Client: The target is thiamine diphosphokinase from Eubacteriales.

Target sequence: MKVLIIANGEIKDIQKVKAMLPQVDYVICADGGVRHARELGVVPDLMVGDFDSLPDEVLQEYSMAGIPIKRYPMDKDKTDMQIAVDTAIEMGASQVFLVGTFGSRWDHSYANMLMLYRLARRGIKAQILDSHNVVMVSSGKVEIEGEIGQTLSLLPLGGDVRILRTDGLKYPIVDGILPLDFPYGVSNVLVKPRAEVHVGSGWVMVVIARD

Starting minibinder: SKKEKRQIERTFSKFFSELQKLFEAGDLEGVEKILKEFMDFTARHSGDKSTAKFFRKEFKDIAHSSDDAEKFREFKRLFWRMKFFIEIYLEEQR

Modelled complex:
């Protein structure tokens, strides 16, 4: 089961999100992400948040159509995004896509990136599809598809990372450590349309620039 | 009664568990049969008749598809919508 989570952040390239919809089995809207679903012409399968900014008529229409609406954090310690992610985990999702994850609030953006770690440590393939970036997290083999010349960064997450080897990168890493406090893996470059990163220990965040 | 309410909740939980197993097994015929029973039970025992009518209409529309792969995918989508909706409804009754 492939789950799309649409959050309240900016989506500049709505057509790329629209193009992926045929691959998606279930759509969850977190908070104001329902505005993006409406622009996409997609009816959400689950809505999570308070929805104070929606007209009551629209909210009632969704409810009468049998769309489940979780209107408050059932756990006050969880964000709407985390509730959406945990729901996808409960459903047995094999893959999760997160869109609308970044905006002006860095704290929300950072928390959303941590959801990739939450999914990855459970063996669930997950990606943030941002306007300018594709982001993923892994502790094993990472296969990356992109365009030659595209910027790719390798960032440690949670601790130091041992990289056994890379393939298809301008600045290869062979049995090297990415220290948590020394991000020398930033701004690497794809030299093949497919690249690989082999993690020996720890968790790596892979960021692929879309510009 | 309280006894009847608990029995209804147990029946919903049994439907949830059975359907999840049938989806995991890829058993389209079993899914369609048990999901129909689940729809009928929902119509009799949920407090929201308009929502139950909407779920039944969606079930009917999916059941008329001639594409088995699409039917299985759409039944799974409908099942999860219903499961979460009913769980929220039951929680509100407490």
């Amino acid at each position: 089961m492939k789950v799309l989570i649409i959050a309240n952040g900016e989506i500049k390239d709505i057509q790329k999100v629209k193009a992926m919809l045929p691959q998606v089995d279930y759509v969850i809207c977190a908070d104001g992400g329902v505005r993006h679903a409406r622009e996409l012409g997609v009816v959400p399968d689950l809505m999570v948040g308070d929805f104070d900014s929606l007209p009551d008529e629209v909210l009632q229409e969704y409810s009468m159509a049998g769309i489940p609406i979780k209107r408050y954090p059932m756990d006050k310690d969880k964000t709407d995004m985390q509730i959406a992610v945990d729901t996808a985990i409960e459903m047995g999702a094999s893959q999760v896509f997160l869109v609308g994850t970044f905006g002006s609030r860095w704290d929300h953006s950072y928390a959303n990136m941590l959801m990739l770690y939450r999914l990855a440590r459970r063996g669930i393939k997950a990606q943030i599809l941002d306007s300018h970036n594709v982001v993923m997290v892994s502790s094993g083999k990472v296969e990356i598809e992109g365009e030659i010349g595209q910027t790719l960064s390798l960032l440690p997450l949670g601790g130091d990372v041992r990289i056994l080897r890379t393939d298809g990168l301008k600045y290869p890493i062979v049995d090297g450590i990415l220290p948590l406090d020394f991000p020398y893996g930033v701004s690497n470059v794809l030299v093949k349309p497919r690249a690989e990163v082999h993690v020996g220990s720890g968790w790596v965040m892979v960021v692929i620039a879309r510009d | 009664s309280k006894k009847e309410k608990r029995q209804i909740e147990r029946t919903f939980s049994k439907f949830f568990s059975e359907l999840q197993k049938l989806f995991e097994a890829g058993d389209l015929e079993g899914v369609e049969k048990i999901l129909k029973e689940f729809m009928d039970f929902t119509a009799r025992h949920s407090g929201d008749k308009s929502t139950a009518k909407f779920f039944r209409k969606e079930f009917k529309d999916i059941a008329h598809s001639s594409d088995d792969a699409e039917k299985f995918r759409e039944f799974k989508r409908l099942f999860w919508r219903m499961k979460f909706f009913i769980e929220i409804y039951l929680e509100e009754q407490r």

Consultant: All structures and binding outcomes here are computed, not measured.

Client: How do the binder mutations p.Phe84Val and p.Phe85Asp affect the thermodynamic favourability of binding?

Consultant: It is predicted to go down sharply, so the starting sequence remains the working design. On binder helix 4, Phe84 nestles against target Tyr26, Pro68, Thr87 and Met91, while Phe85 covers target Gly66, Ile67 and Pro68. The mutant has no reliable docking position. Shrinking one ring and replacing the other with a charge probably spoils this largely nonpolar fit.

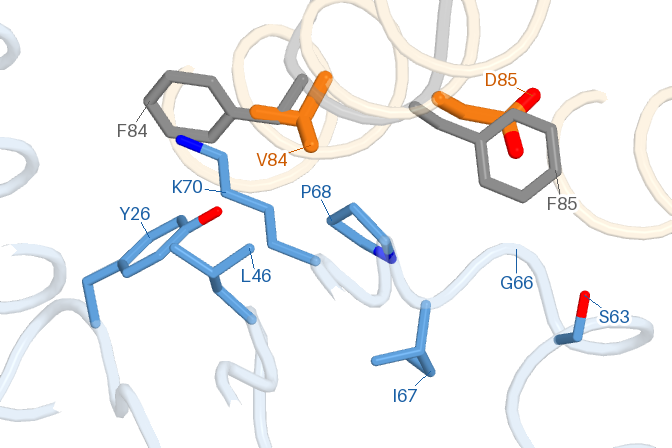
Mutations p.Phe84Val and p.Phe85Asp are overlaid on the earlier pose, with old side chains gray, new ones orange and target residues, including Tyr26 and Pro68, blue. Dashes in these pictures mark polar contacts in a single prediction; some don't hold up in repeat predictions, and the text doesn't count them.

Client: Does p.Arg77Lys with p.Phe84Leu weaken the interaction?

Consultant: Yes, the predicted interaction weakens greatly, and neither is kept. Binder Arg77, also on helix 4, lies against target Tyr26 and forms a salt bridge with target Asp45. Lysine retains the charge and leucine the hydrophobicity, yet the mutant cannot be placed confidently. The flat shape of either original side chain may matter.

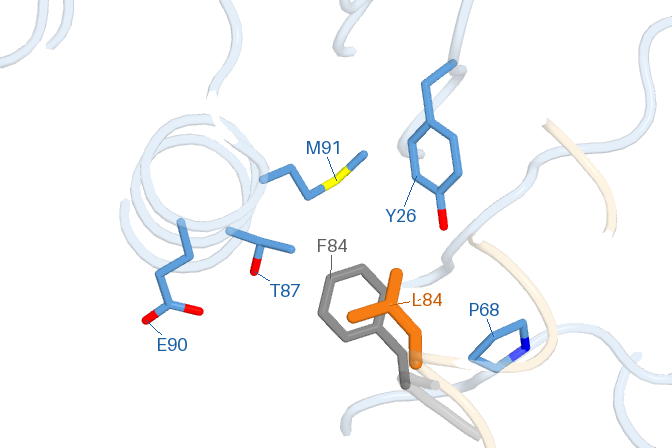
Mutation p.Phe84Leu is shown with target Tyr26, Pro68 and Met91.

Client: How do p.Asp68Pro and p.Trp80Phe change binding?

Consultant: They erode predicted binding and are dropped. Binder Phe80 reaches the same target residues as tryptophan, Met1, Tyr26 and Met91, though with a smaller ring. Binder position 68 has no lasting target contact either way, but proline could disturb helix 4, so either mutation may be responsible.

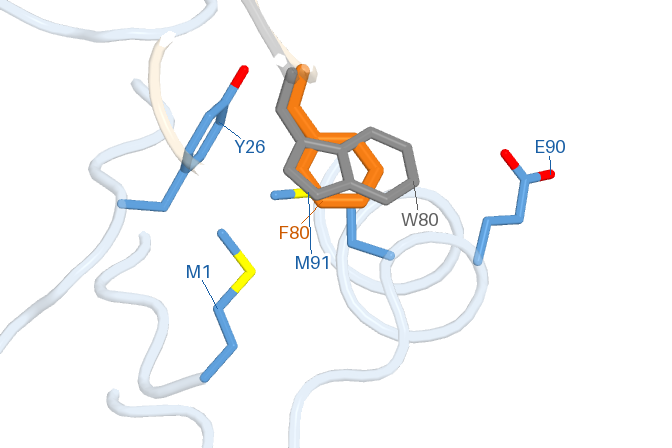
Mutation p.Trp80Phe is shown with target Met1, Tyr26 and Met91.

Client: Describe how the mutant with p.Phe55Leu and p.Arg81Lys binds compared with the working design.

Consultant: It is predicted to bind more weakly and is set aside. On binder helix 3, Leu55 loses phenylalanine's contact with target Gly66. On helix 4, Lys81 still touches target Pro68 but gives up Ile67 and the salt bridge to Asp45. New contacts elsewhere, including a bridge from binder Glu87 to target Lys70, apparently fail to compensate.

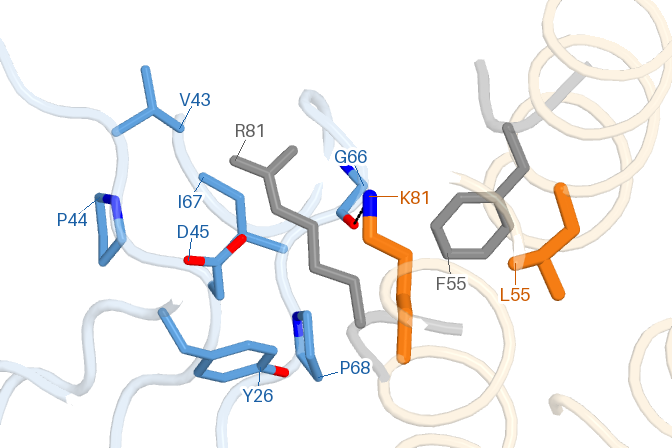
Mutations p.Arg81Lys and p.Phe55Leu appear with target Asp45, Gly66 and Pro68.

Client: True or false: the mutant with p.Thr51Asn, p.Phe55Leu, p.Glu58Lys and p.Arg81Lys binds less tightly than the working design.

Consultant: True, much less tightly in the prediction, so none carries forward. Binder Leu55 and Lys81 again lose target Gly66 and Asp45, respectively, although Lys81 now hydrogen bonds to the Gly66 backbone. On binder helix 3, Asn51 loses threonine's glancing contacts, Phe54 leaves target Ala65, and position 58 stays unengaged. That helix seems to lose its hold.

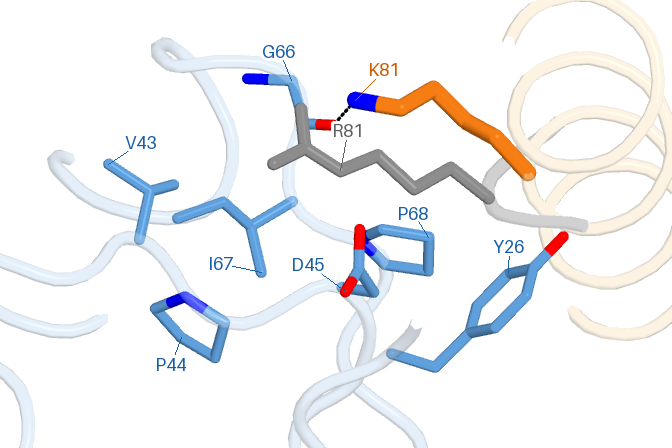
Mutation p.Arg81Lys appears with target Asp45, Gly66 and Pro68.

Client: Can you tell me how binding shifts, if at all, with p.Phe54Leu, p.Arg81Lys, p.Phe84Leu and p.Glu91His?

Consultant: Predicted binding shifts far downward, and the working design stands. Binder Phe54 normally rests on target Ala65, while binder Glu91 has no steady partner. No dependable complex emerges, so the cause is unclear, though the mutations at 81 and 84 both occur in earlier unfavourable mutants.

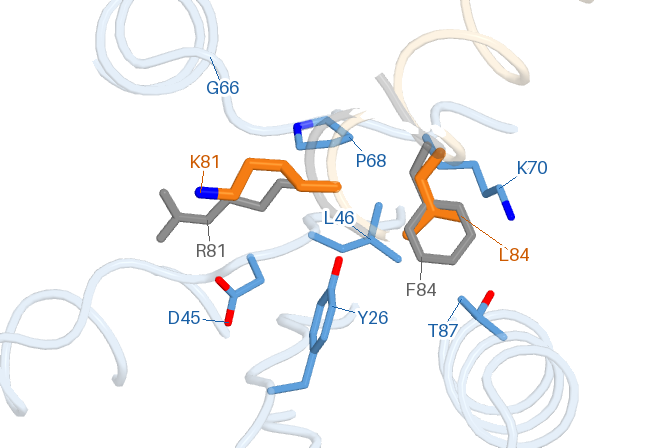
Mutations p.Phe84Leu and p.Arg81Lys are drawn with target Tyr26, Asp45 and Pro68.

Client: What happens to the favourability of binding with p.Arg73Asn and p.Arg77His?

Consultant: Computed favourability falls steeply, and both are discarded. On binder helix 4, Arg73 only grazes target Asp25, whereas Arg77 pairs with target Asp45. The mutant's contacts are uncertain, but removing positive charges opposite these acidic residues is a plausible cost.

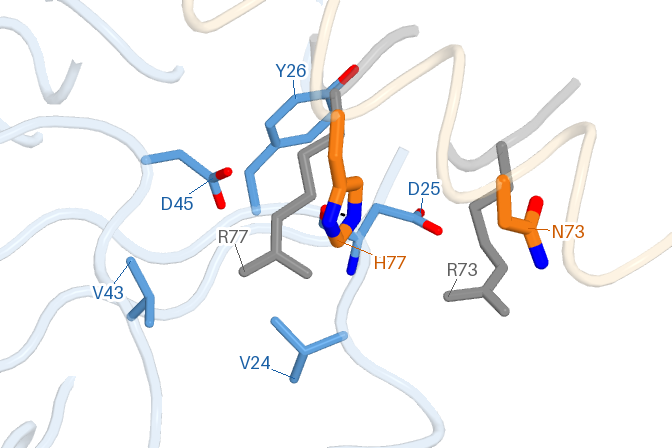
Mutations p.Arg77His and p.Arg73Asn are drawn with target Asp25, Tyr26 and Asp45.

Client: Do p.Arg81Thr and p.Phe84His weaken the interaction?

Consultant: Yes, the modelled interaction weakens, so this pair is not adopted. Binder His84 keeps phenylalanine's neighbours and adds target Leu46, and both new residues hydrogen bond to target Tyr26. However, binder Thr81 lacks the bridge to target Asp45, and binder Phe55 leaves target Gly66. Those losses may outweigh the new bonds.

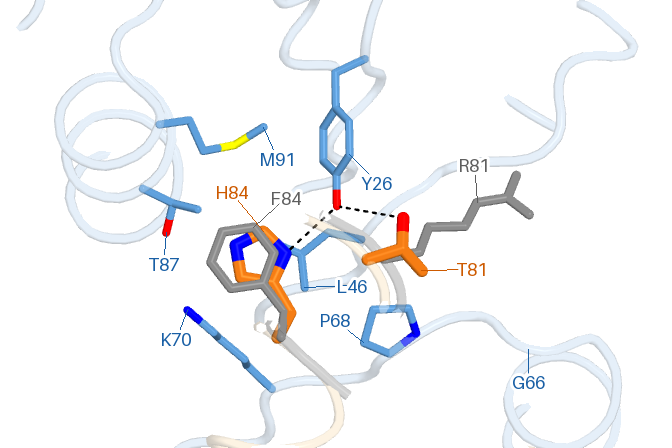
Mutations p.Phe84His and p.Arg81Thr are shown with target Tyr26, Leu46 and Pro68.

Client: Briefly, what do p.Phe54Tyr, p.Arg81Tyr, p.Lys83Leu and p.Phe84Tyr do to binding?

Consultant: They severely erode predicted binding, and none is retained. The binder finds no convincing placement. Neutral replacements cannot make the salt bridges from binder Arg81 to target Asp45 or binder Lys83 to target Glu90, and the extra hydroxyl at binder position 84 may crowd its site.

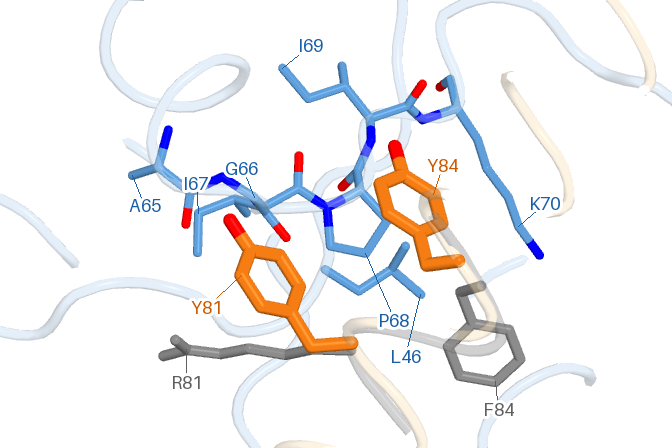
Mutations p.Phe84Tyr and p.Arg81Tyr are overlaid on the earlier pose beside target Leu46, Ile67 and Pro68.

Client: How does the mutant with p.Thr51Val, p.Arg77Asp, p.Arg81Leu and p.Glu87Gln compare with the working design?

Consultant: It is expected to bind far more weakly and is dropped. Its geometry is unresolved, but both arginines that pair with target Asp45 are gone, and binder Asp77 could repel that residue. Any relief from neutralising binder Glu87, near the like charge of target Glu90, appears insufficient.

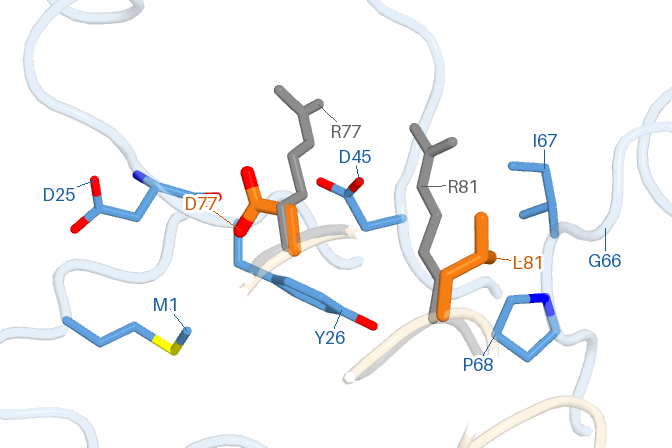
Mutations p.Arg81Leu and p.Arg77Asp are overlaid on the earlier pose beside target Asp25, Tyr26 and Asp45.

Client: True or false: p.Trp80Tyr with p.Glu91Asp makes binding less tight.

Consultant: True, predicted binding is far weaker, and neither stays. No trustworthy arrangement emerges. Binder Glu91 has no stable contact to lose, so suspicion falls on position 80, where tyrosine is smaller than the tryptophan spanning target Met1, Tyr26 and Met91. That fits the phenylalanine mutant too, although neither isolates the position.

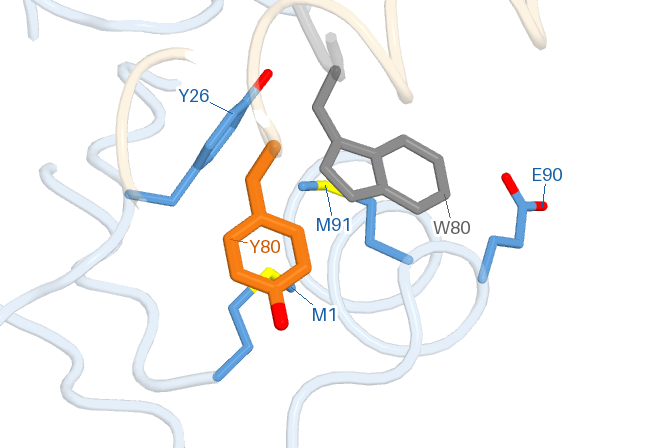
Mutation p.Trp80Tyr appears with target Met1, Tyr26 and Met91.

Client: Can you say whether binding shifts with p.Phe55Tyr and p.Phe84His?

Consultant: It shifts upward in the prediction, and this mutant becomes the working design. Binder Tyr55 still lies against target Gly66 and now hydrogen bonds to its backbone. Binder His84 preserves the packing against target Tyr26, Pro68, Thr87 and Met91 while hydrogen bonding to Tyr26. Nearby, binder Ser50 and Thr51 engage target Met64, the latter backbone to backbone. Each new ring seems to add a polar bond without sacrificing packing, though their contributions cannot be separated. Unlike the earlier His84 mutant, this one retains Arg81.

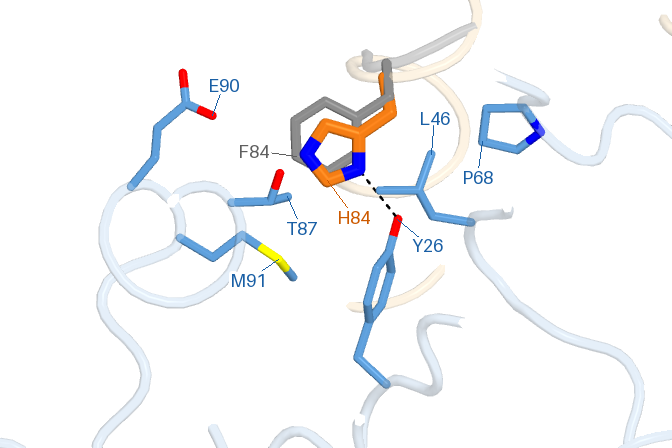
Mutation p.Phe84His appears with target Tyr26, Pro68, Thr87 and Met91.

Client: How is the favourability of binding affected by p.Gln7Arg, p.Thr51Ala, p.Phe54Ala and p.Gln93Asn?

Consultant: It is predicted to go up, and all four join the working design. Binder Ala51 keeps the backbone bond to target Met64 but loses threonine's contacts with Ser63 and Gly66. Binder Ala54 still meets target Ala65. Binder positions 7, on helix 1, and 93, on helix 4, have no steady contact before or after. Smaller side chains might seat helix 3 more comfortably, but the contacts do not explain the gain.

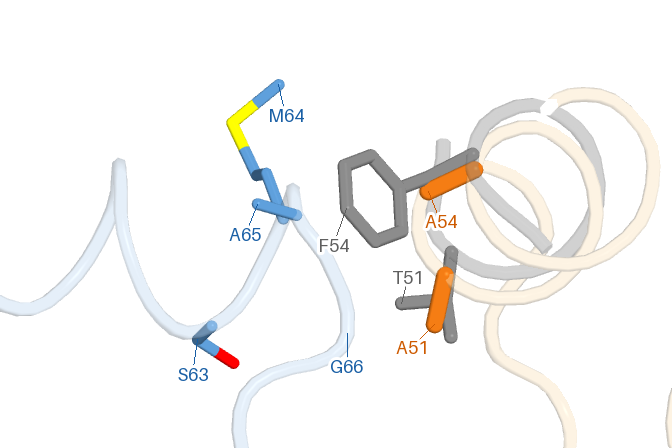
Mutations p.Thr51Ala and p.Phe54Ala are drawn with target Ser63, Met64, Ala65 and Gly66.

Client: Does adding p.Ala54Trp and p.Arg77Phe weaken the interaction?

Consultant: Yes, it is predicted to weaken greatly, so both are rejected. Binder Trp54 touches target Ala65 just as alanine does. Binder Phe77 leans on target Met1 and Asp25, giving up arginine's Asp45 bridge, Tyr26 packing and hydrogen bond to the Asp25 backbone. Binder Trp80 and Arg81 also lose their backbone bonds to target Tyr26, suggesting a wider disturbance along helix 4.

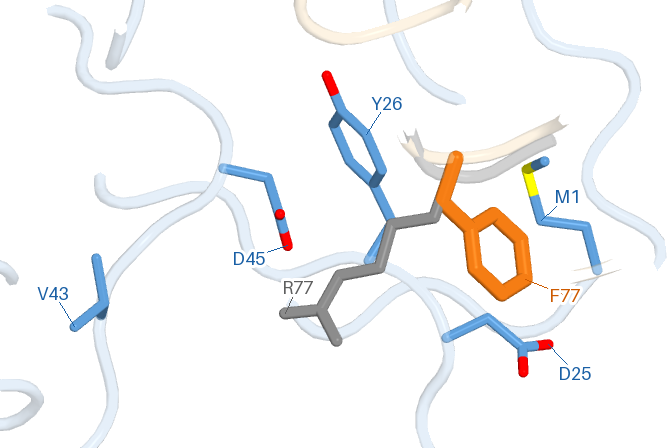
Mutation p.Arg77Phe is drawn with target Met1, Asp25, Tyr26 and Asp45.

Client: In short, how do p.Asp48Glu, p.Arg73Glu, p.Arg77His and p.Glu91Gln change binding?

Consultant: They erode computed binding heavily, leaving the working design unchanged. Binder Arg73 by now forms a salt bridge with target Asp25, and glutamate puts a like charge there instead. Binder His77 offers target Asp45 a hydrogen bond in place of a salt bridge. Binder Gln91 loses glutamate's contact with target Met74, while binder loop residue 48 only skims the target either way. The poorer charge match is the likeliest cause.

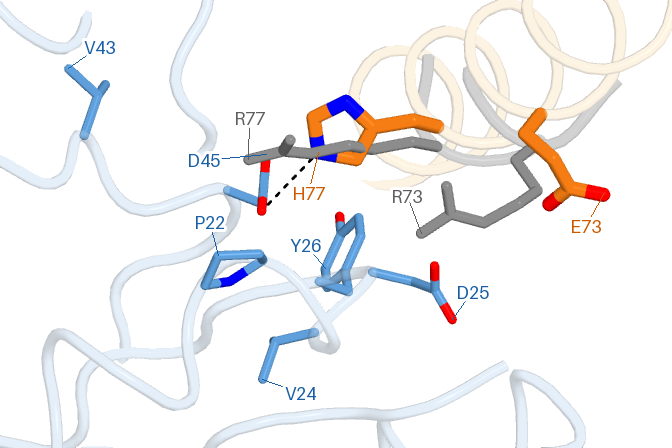
Mutations p.Arg77His and p.Arg73Glu are shown with target Asp25, Tyr26 and Asp45.

Client: Describe how the mutant with p.Ser50Lys and p.Arg81His binds relative to the working design.

Consultant: It is predicted to bind much more weakly, and neither mutation is kept. Its position on the target is too uncertain to assign contacts. Lysine may fit poorly where binder Ser50 meets target Met64, and the shorter, mostly neutral histidine probably cannot replace the bridge from binder Arg81 to target Asp45.

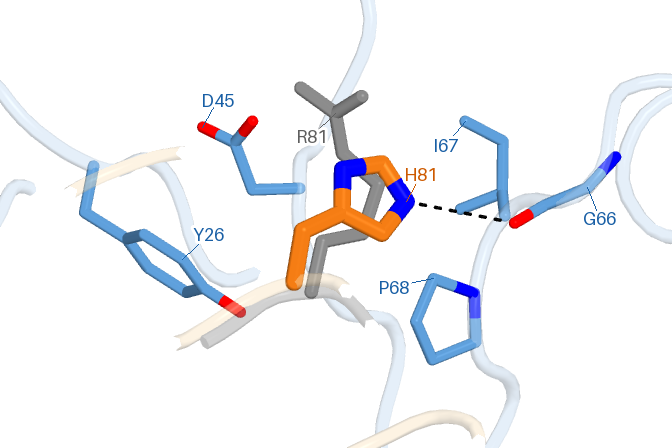
Mutation p.Arg81His is shown with target Tyr26, Asp45 and Pro68.

Client: Which design comes out best overall?

Consultant: The one carrying p.Gln7Arg, p.Thr51Ala, p.Phe54Ala, p.Phe55Tyr, p.Phe84His and p.Gln93Asn. Its predicted binding is far better than the starting design's, and its interface is modelled with confidence.

Final sequence: SKKEKRRIERTFSKFFSELQKLFEAGDLEGVEKILKEFMDFTARHSGDKSAAKAYRKEFKDIAHSSDDAEKFREFKRLFWRMKHFIEIYLEENR

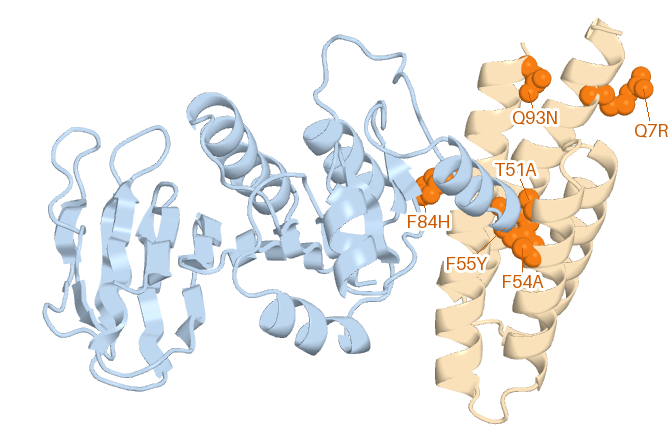
The whole final complex shows the target in pale blue and the binder in pale orange, with side chains that differ from the start as orange spheres.

Client: What does this target want from a binder?

Consultant: The predictions favour a helix 4 that combines ring packing with positive charge. Binder Trp80, His84, Phe85 and Ile88 cover the target patch around Tyr26, Pro68 and Met91. Position 84 appears to suit a compact flat ring, with histidine also offering a hydrogen bond. Binder Arg77 and Arg81 pair with target Asp45, binder Arg73 with target Asp25, and binder Lys83 with target Glu90.

On helix 3, they favour small residues at 50, 51 and 54 against target Met64 and Ala65, and a tyrosine at 55 that bonds to the backbone of target Gly66.

They disfavour replacing binder Arg77 or Arg81, even with lysine, placing acids opposite the target's aspartates, shrinking Trp80, or using leucine at 55 or valine, leucine or tyrosine at 84. Every mutant combines mutations, so these preferences at single positions remain inferences.